Antibody Fv mutations against a bacterial plasmid stabilization protein

The target was a bacterial plasmid stabilization protein: MAQVRITDWCKSQKIPRLPTAMLPGFLKKLELLASDPFYGKPLRRDLARYRSVRLGRYRIVYRYQAETDTVWIVTVGIRKAGSRQDVYRELGRLLGGS

The starting Fv, numbered sequentially along each chain: VH: EVQLVQSGAEVKKPGASVKVSCKASGFTYDFSTFHWVRQRPGQGLEWIGWIILYSGRTMFDPKFQGKARITVDASISTAYLELSRLRSDDTAVYYCSRGTLNYWGQGTLVTVSS VL: AVVMTQTPLSLPVTLGQPASISCKSSQSLLDDGGNLLVNWFQQRPGQSPKRLIYLGSDRLSGVPDRFSGSGSGTDFTLKISRVEAEDLGVYYCWQVLRGRITFGQGTKLEIK

This is the structural model for those sequences.
């Protein structure tokens, strides 16, 4: 449906840390998002403009940019509720911090 | 600039097949889709299906399953719609579209008459 | 398959007056965040469709603010607060679910 792109930050900081065994599944999820940009679960509160798709223990976090019809993959990381390393907590720090 | 240019109008007899092409320019990304949508005279839009440029994977509306075939030649960024066993009620303008139906070709009139 | 049903199919209007178009889906298009996964097209005579609204209420860039979308669950509405001549044409609601697209039948907006 949409173009799917990966942000430069995600490409440099997160994709290299994704286990090689997860790459085929990751690419299949990107394909799914191309055909259905709103497939992912909407996130809440300060992350409300973002959605996520499950990839095993990982979450692919993205947003839809309507102006360019583009799904932006902004991060991928492990869902670990309560942890400082949790993908959603990290995203919150990235967006709110400097 | 994004452009979708479709092949010219076709006149076919019932029972024949037709193949319509859609060439995209200004698109550079792997995970993009081509859609085919038709509009019969005086009627609304009907989604036929899509193909993903990168993988060649397709999805169809059940009404067109087995009737429509969608293929892609990624080297020239071109998608094709083939319709088989044409009937007079297949007379329509056939559109290609990309993205979430954000970019549209000019349409191809396919006329099926005796 | 999600069926999208529009009413009316023809809507006579007077320029400068409001217009309202209804669309119903055969299943809920509400996501877990309260977003309505319904879209609207405008198709002017002789032209291909143009996106107006996504996520039920969000306007695409360049779409005038006289267009608004709203709804709940399975019932959606496109409103034009003051119809202008350039708004004449056919309006479609549509949705994507699991990669499959369905359109409403269209509502033709025309002068009385």
């Amino acid at each position: 449906m949409a173009q799917v792109r990966i942000t430069d930050w995600c490409k440099s900081q997160k994709i290299p840390r994704l286990p090689t065994a997860m790459l085929p599944g990751f690419l299949k999820k990107l394909e799914l998002l191309a055909s259905d940009p709103f497939y992912g679960k909407p996130l809440r509160r300060d992350l409300a403009r973002y959605r996520s798709v499950r990839l095993g223990r990982y979450r692919i976090v993205y947003r839809y940019q309507a102006e360019t019809d583009t799904v932006w993959i902004v991060t991928v990381g492990i869902r670990k509720a309560g942890s400082r390393q949790d993908v959603y907590r990290e995203l919150g720090r990235l967006l709110g911090g400097s | 600039e994004v452009q979708l240019v479709q092949s010219g109008a076709e006149v076919k007899k019932p029972g024949a097949s037709v193949k319509v092409s859609c060439k995209a320019s200004g698109f550079t990304y792997d995970f993009s889709t081509f859609h085919w949508v038709r509009q019969r005279p005086g009627q609304g839009l009907e989604w036929i299906g899509w193909i993903i440029l990168y993988s060649g994977r397709t999805m169809f509306d059940p009404k067109f399953q087995g009737k429509a075939r969608i293929t892609v030649d990624a080297s020239i960024s071109t998608a094709y719609l083939e319709l088989s066993r044409l009937r007079s009620d297949d007379t329509a303008v056939y559109y290609c579209s990309r993205g979430t139906l954000n970019y549209w070709g000019q349409g191809t009139l396919v006329t099926v008459s005796s | 398959a999600v069926v999208m049903t529009q009413t009316p199919l023809s809507l006579p209007v007077t320029l400068g007056q409001p217009a309202s178009i209804s669309c119903k889906s055969s299943q809920s298009l509400l996501d877990d965040g309260g977003n309505l996964l319904v879209n609207w097209f405008q198709q002017r005579p002789g032209q291909s469709p143009k996106r107006l609204i996504y996520l039920g209420s969000d306007r695409l860039s360049g779409v005038p603010d006289r267009f608004s979308g709203s709804g709940s669950g399975t019932d959606f509405t496109l409103k034009i607060s003051r119809v202008e001549a350039e708004d004449l044409g056919v309006y479609y609601c549509w949705q994507v679910l699991r990669g499959r697209i369905t359109f409403g039948q269209g509502t033709k907006l025309e002068i009385k």

All structures and binding effects here were predicted rather than measured, and may be mistaken.

The first design combined VH N102→Y + VL G99→Q, and computed binding went down sharply. In CDR-H3, N102 had rested against target D69, while the CDR-L3 glycine had grazed target S35 and D36. Both replacements added bulk and may have crowded the interface, but no reliable pose emerged to show whether either did.

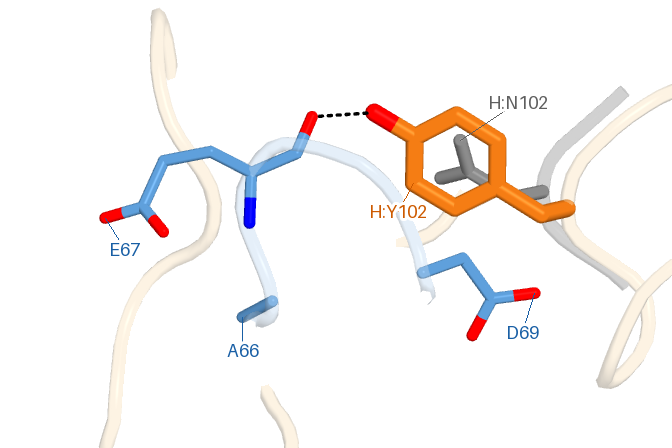
VH N102→Y near target A66, E67 and D69, with the old side chain gray, the new one orange and target residues blue. Throughout, dashed lines are the polar contacts of just the one model drawn; the text goes by what most predictions agree on, which may be fewer bonds.

VH R57→N + VH T100→D ranked far lower than the parent sequence. R57 in CDR-H2 had formed a salt bridge with target E31, and T100 in CDR-H3 had hydrogen-bonded to target M1 and D69. The pair removed a positive charge from beside one acid and put a negative charge beside another. Either could have been costly, and the complex could not be modelled with confidence.

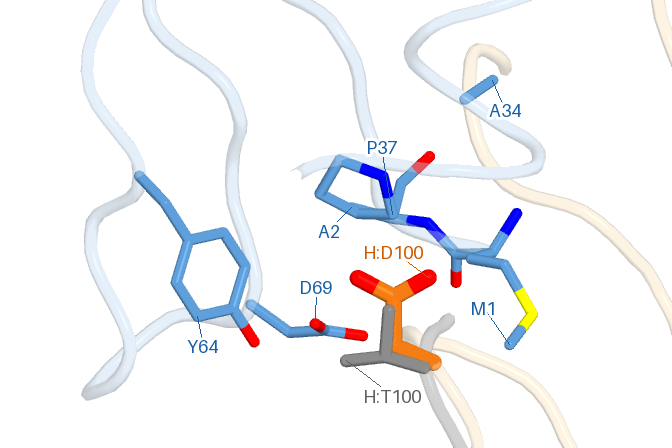
VH T100→D, laid onto the earlier design's pose, with target M1, P37, Y64 and D69.

With VH Y54→R, the modelled interface improved. The CDR-H2 tyrosine had only brushed target L27 and E31, whereas arginine formed a salt bridge with E31. A long, positively charged side chain apparently made better use of this acidic spot. This design became the parent sequence.

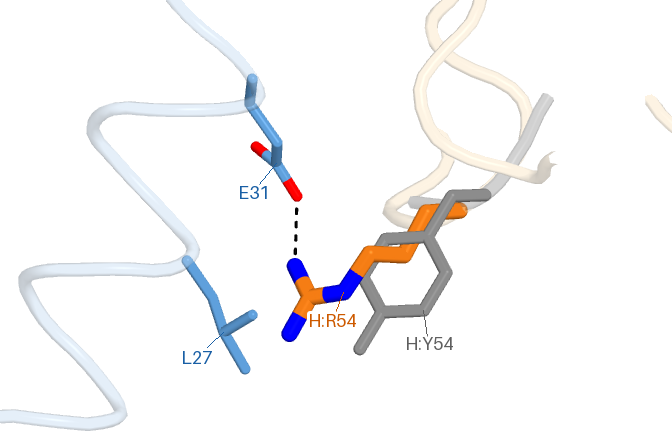
VH Y54→R beside target L27 and E31.

VH Y29→F + VH I52→L + VH T100→L was inferior by the score. In CDR-H1, position 29 lost its packing against target R5, while position 52 in CDR-H2 stayed against target E31. Leucine at 100 kept a backbone hydrogen bond to target D69 and packed on Y64, but could not make threonine's side-chain bonds to them. New hydrogen bonds appeared elsewhere, though the VH R57 salt bridge disappeared. The cost could not be assigned to one mutation.

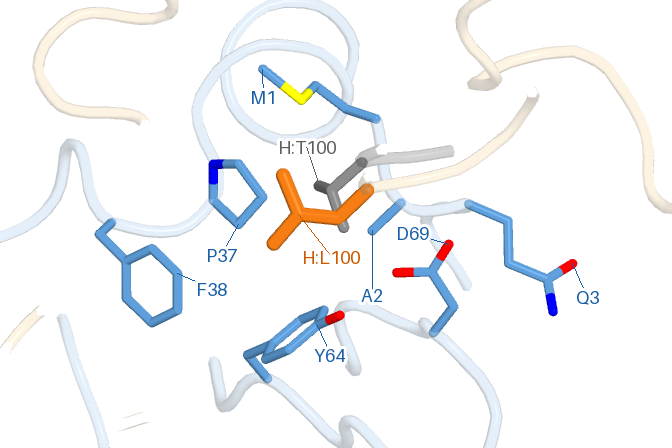
VH T100→L among target M1, P37, F38, Y64 and D69.

VH G26→P + VH R98→D was expected to hurt greatly. G26 in CDR-H1 had made no lasting contact, and R98 in CDR-H3 had lain just within reach of target D69. No dependable pose was found. Proline may have strained the loop, or the charge reversal may have repelled D69.

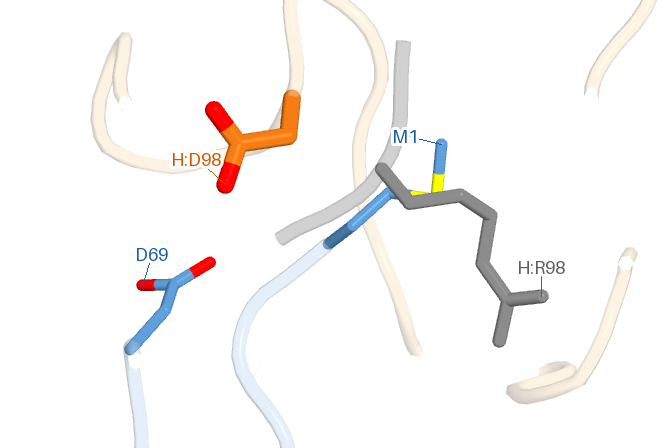
VH R98→D near target M1 and D69.

For VH F31→V + VH G99→Y + VL L55→H, computed binding fell steeply. F31 in CDR-H1 had packed against target V4, L27, L30 and E31, with a backbone hydrogen bond to V4. G99 in CDR-H3 had skimmed target D69, and L55 in CDR-L2 had leaned on target F38. The design shrank one hydrophobic contact, made another more polar and put a ring where there had been no side chain. With the pose uncertain, these effects remained entangled.

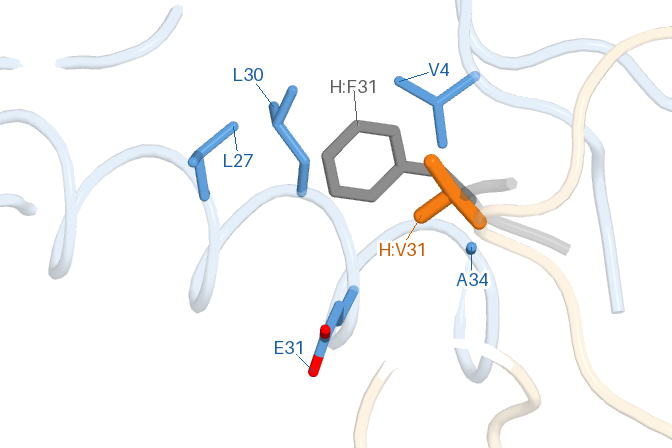
VH F31→V with target V4, L27, L30, E31 and A34.

VH I52→L + VL L37→T ranked much lower. I52 had packed against target E31, and L37 in CDR-L1 against target F38. Threonine, shorter and more polar than leucine, would probably cover that aromatic ring less well, although no trustworthy pose was available to separate the mutations.

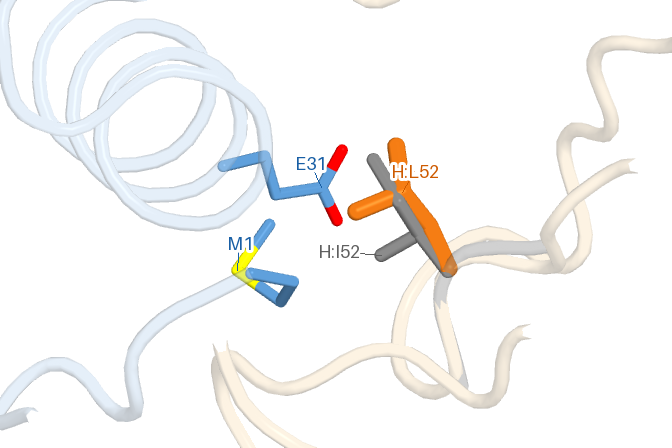
VH I52→L with target M1 and E31.

With VH T100→L alone, the modelled interface deteriorated. Leucine kept the packing on target P37 and the backbone bond to D69, and added a backbone bond to target M1. It gave up the threonine hydroxyl's bonds to target Y64 and D69, and in this setting apparently gained too little in return.

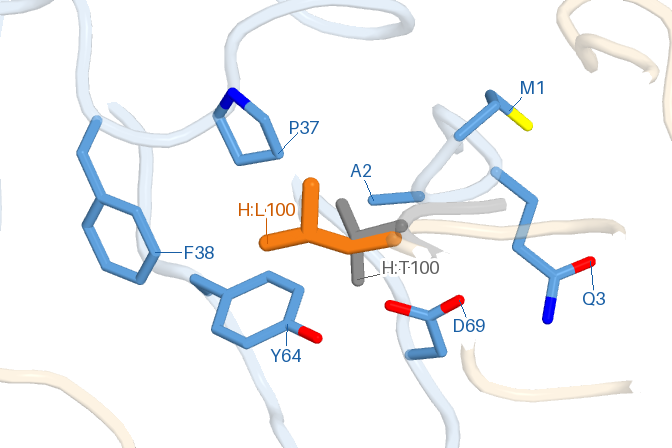
VH T100→L with target M1, P37, Y64 and D69.

VH Y29→F on its own was also expected to hurt. The ring still lay against target R5, but the salt bridge from VH R54 to target E31 was lost. The tyrosine hydroxyl therefore seemed useful, though the contacts did not explain how its removal affected another loop.

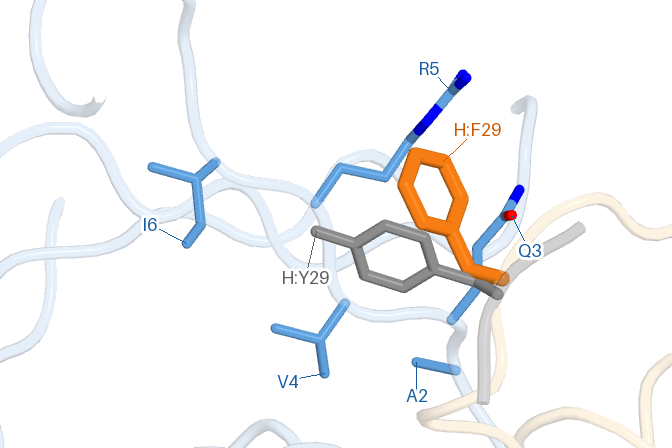
VH Y29→F near target Q3, V4 and R5.

VH Y29→F + VL L37→Y was far inferior by the score. The parent residues had packed on target R5 and F38, respectively, and the variant had no well-defined pose. Because Y29→F alone had cost less, the tyrosine at VL 37 probably added to the penalty, perhaps by fitting poorly beside F38.

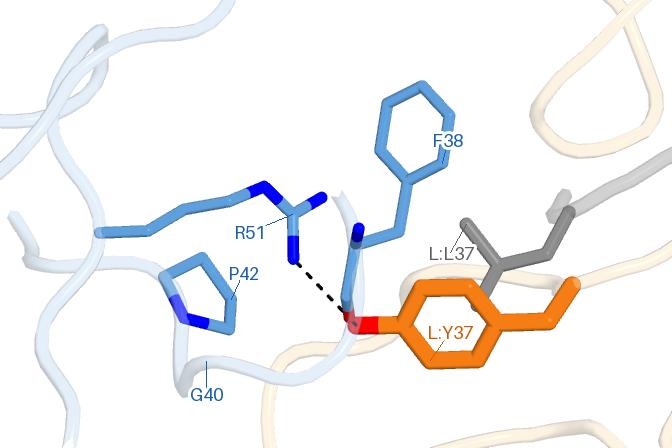
VL L37→Y with target F38, G40, P42 and R51.

VH Y103→A + VL L37→Y sent computed binding down sharply. Y103 in CDR-H3 had made only glancing contact with target T68 and D69, although its ring may have supported the loop. Again the pose was unreliable. Every replacement of VL L37 had now fared badly, suggesting that leucine suited target F38, but each had come with a second mutation.

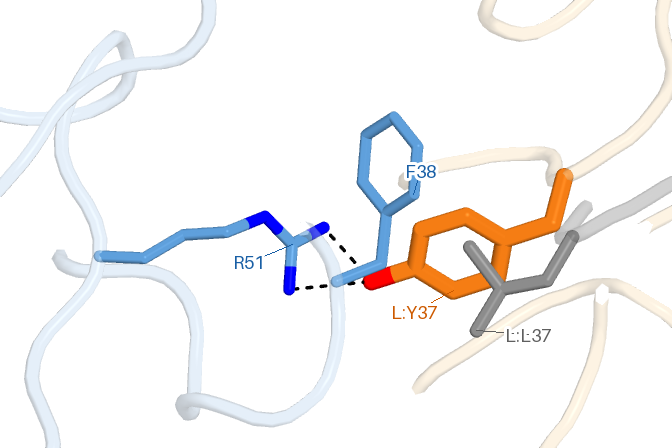
VL L37→Y beside target F38 and R51.

VH I52→L + VH T100→L + VH L101→F ranked higher and became the parent sequence. L52 stayed against target E31, and F101 in CDR-H3 just reached target D69, where leucine had made no steady contact. L100 now packed against target M1, P37, F38 and Y64 while keeping its backbone bond to D69. VH S32 also gained contact with target Q3, and VH N102 bonded to the backbone of target A66. Since T100→L alone had ranked lower, its companions may have helped seat the leucine in this hydrophobic patch, but their separate roles were unresolved.

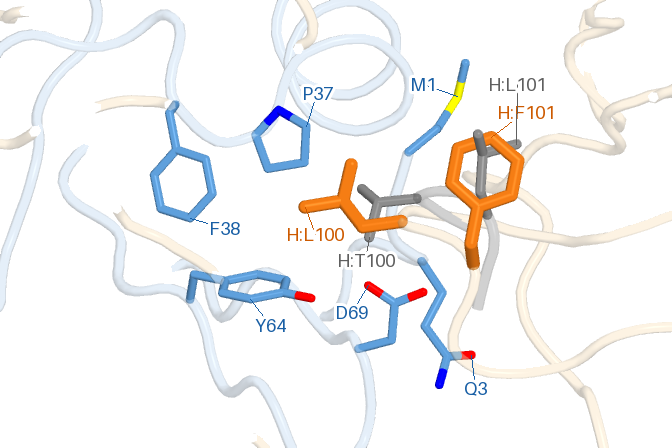
VH T100→L + VH L101→F with target M1, P37, F38, Y64 and D69.

With VH L100→V, the modelled interface deteriorated greatly. Valine still touched target M1 and P37 and made backbone bonds to M1 and D69, but it no longer reached target F38 or Y64. Without a hydroxyl at this position, the side chain apparently needed enough length to meet those rings.

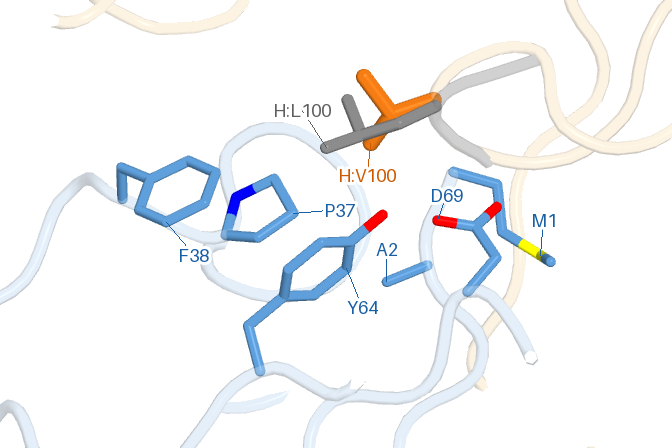
VH L100→V with target M1, P37, F38, Y64 and D69.

VH S32→L + VL L55→V was inferior by the score. Position 32 in CDR-H1 still packed against target Q3, and VL 55 against target F38, while VH T33 gained a bond to the backbone of target A34. The contacts offered no clear reason for the decline.

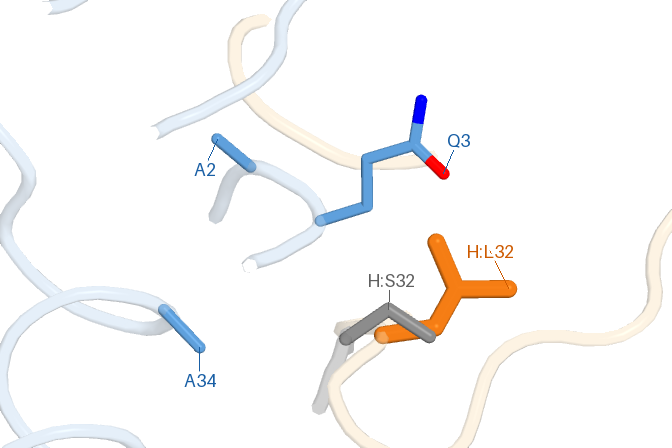
VH S32→L near target A2, Q3 and A34.

VL D32→S + VL V96→Q was expected to help, and both mutations entered the parent sequence. In CDR-L1, serine kept faint contacts with target K41 and P42 but lost the one with R44. In CDR-L3, glutamine grazed target F38 in addition to S35 and D36. A polar amide may have suited that partly polar edge, but such light contacts neither explained the gain nor singled out a mutation.

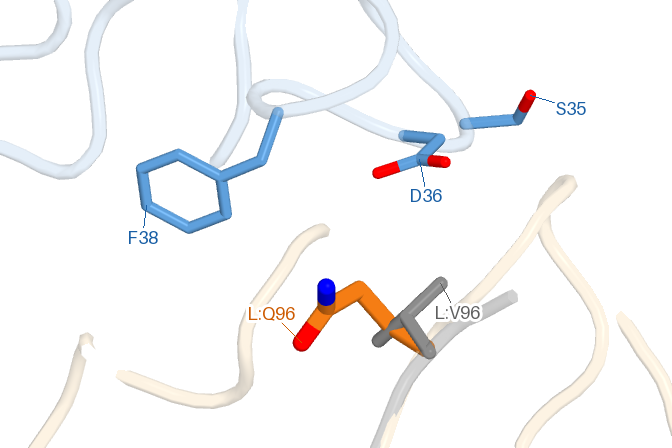
VL V96→Q with target S35, D36 and F38.

VL L97→F left computed binding essentially unchanged and was not carried forward. Both side chains at this CDR-L3 position only skirted target D36, so the ring probably found little extra surface to bury.

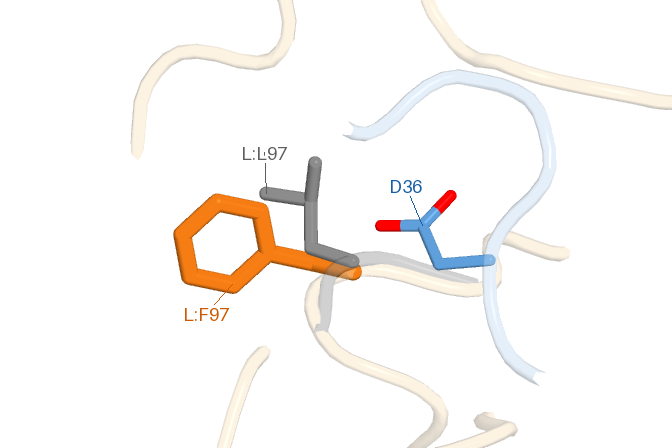
VL L97→F beside target D36.

VH L52→E ranked lower. Glutamate packed against target E31 as leucine had, but brought two negative charges close together. The hydrogen bond from VH S55 to E31 disappeared, as did two VL contacts, and new contacts elsewhere did not compensate. Charge repulsion was the likely cause.

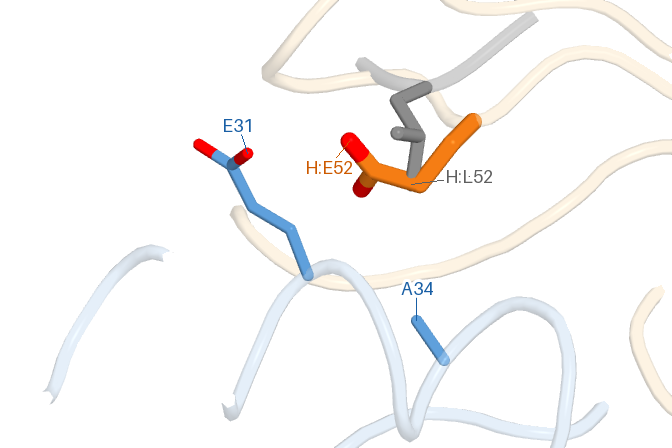
VH L52→E with target E31 and A34.

VH G99→M was expected to hurt severely. Glycine had lightly touched target A2 and D69, whereas methionine packed against target Q3, T68 and D69. VL D58 even gained a salt bridge with target R49. However, VH F31 lost target L27, and VH L100 lost target P37 and Y64, suggesting that the added bulk displaced more valuable contacts.

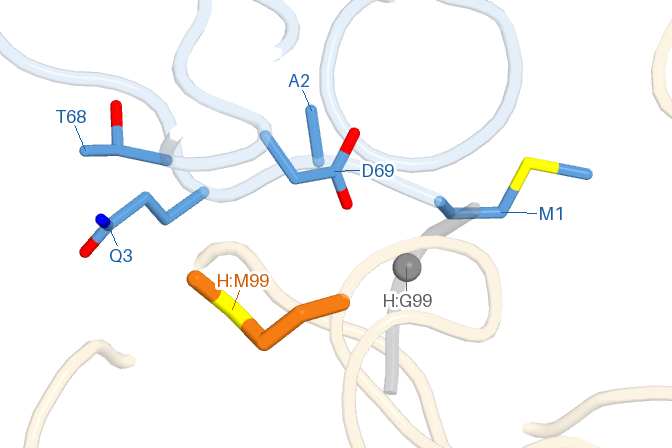
VH G99→M among target M1, A2, Q3, T68 and D69.

The best design carried VH I52→L + VH Y54→R + VH T100→L + VH L101→F + VL D32→S + VL V96→Q. It ranked far higher than the start and had a confidently predicted interface: VH: EVQLVQSGAEVKKPGASVKVSCKASGFTYDFSTFHWVRQRPGQGLEWIGWILLRSGRTMFDPKFQGKARITVDASISTAYLELSRLRSDDTAVYYCSRGLFNYWGQGTLVTVSS VL: AVVMTQTPLSLPVTLGQPASISCKSSQSLLDSGGNLLVNWFQQRPGQSPKRLIYLGSDRLSGVPDRFSGSGSGTDFTLKISRVEAEDLGVYYCWQQLRGRITFGQGTKLEIK

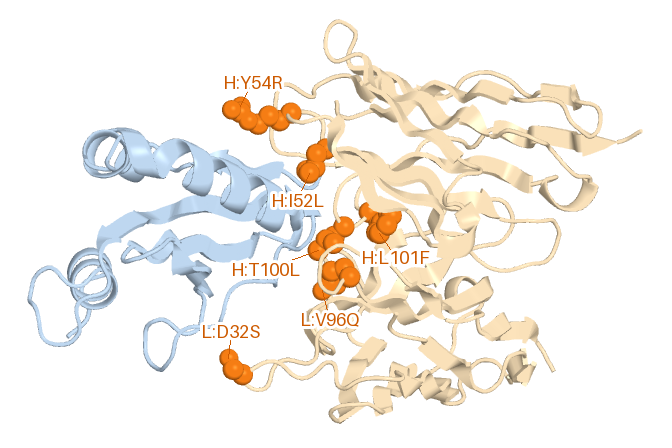
The whole final complex, with the target pale blue, the binder pale orange and side chains that differ from the start as orange spheres.

Against this target, the predictions favored hydrophobic packing at two patches. The aromatic VH F31 covered target V4, L27 and L30, while leucines at VH 100, VL 37 and VL 55 gathered around target F38. VH L100 also reached target P37 and Y64, but was favored only together with VH L52 and F101. Polar contacts surrounded these patches in the final model: VH Y29 bonded to target R5, VH N102 to the backbone of target A66 and E67, and VL D31 paired with target R51. Near target E31, the predictions favored an uncharged residue at VH 52 and arginine at VH 54, although the final model showed a hydrogen bond from VH S55 and no salt bridge there.

The predictions argued against an acid beside target E31, a short valine at VH 100, loss of the VH Y29 hydroxyl and bulk in place of VH G99. On weaker evidence from combined mutations, they also disfavored acids near target D69, shrinking VH F31 and replacing VL L37.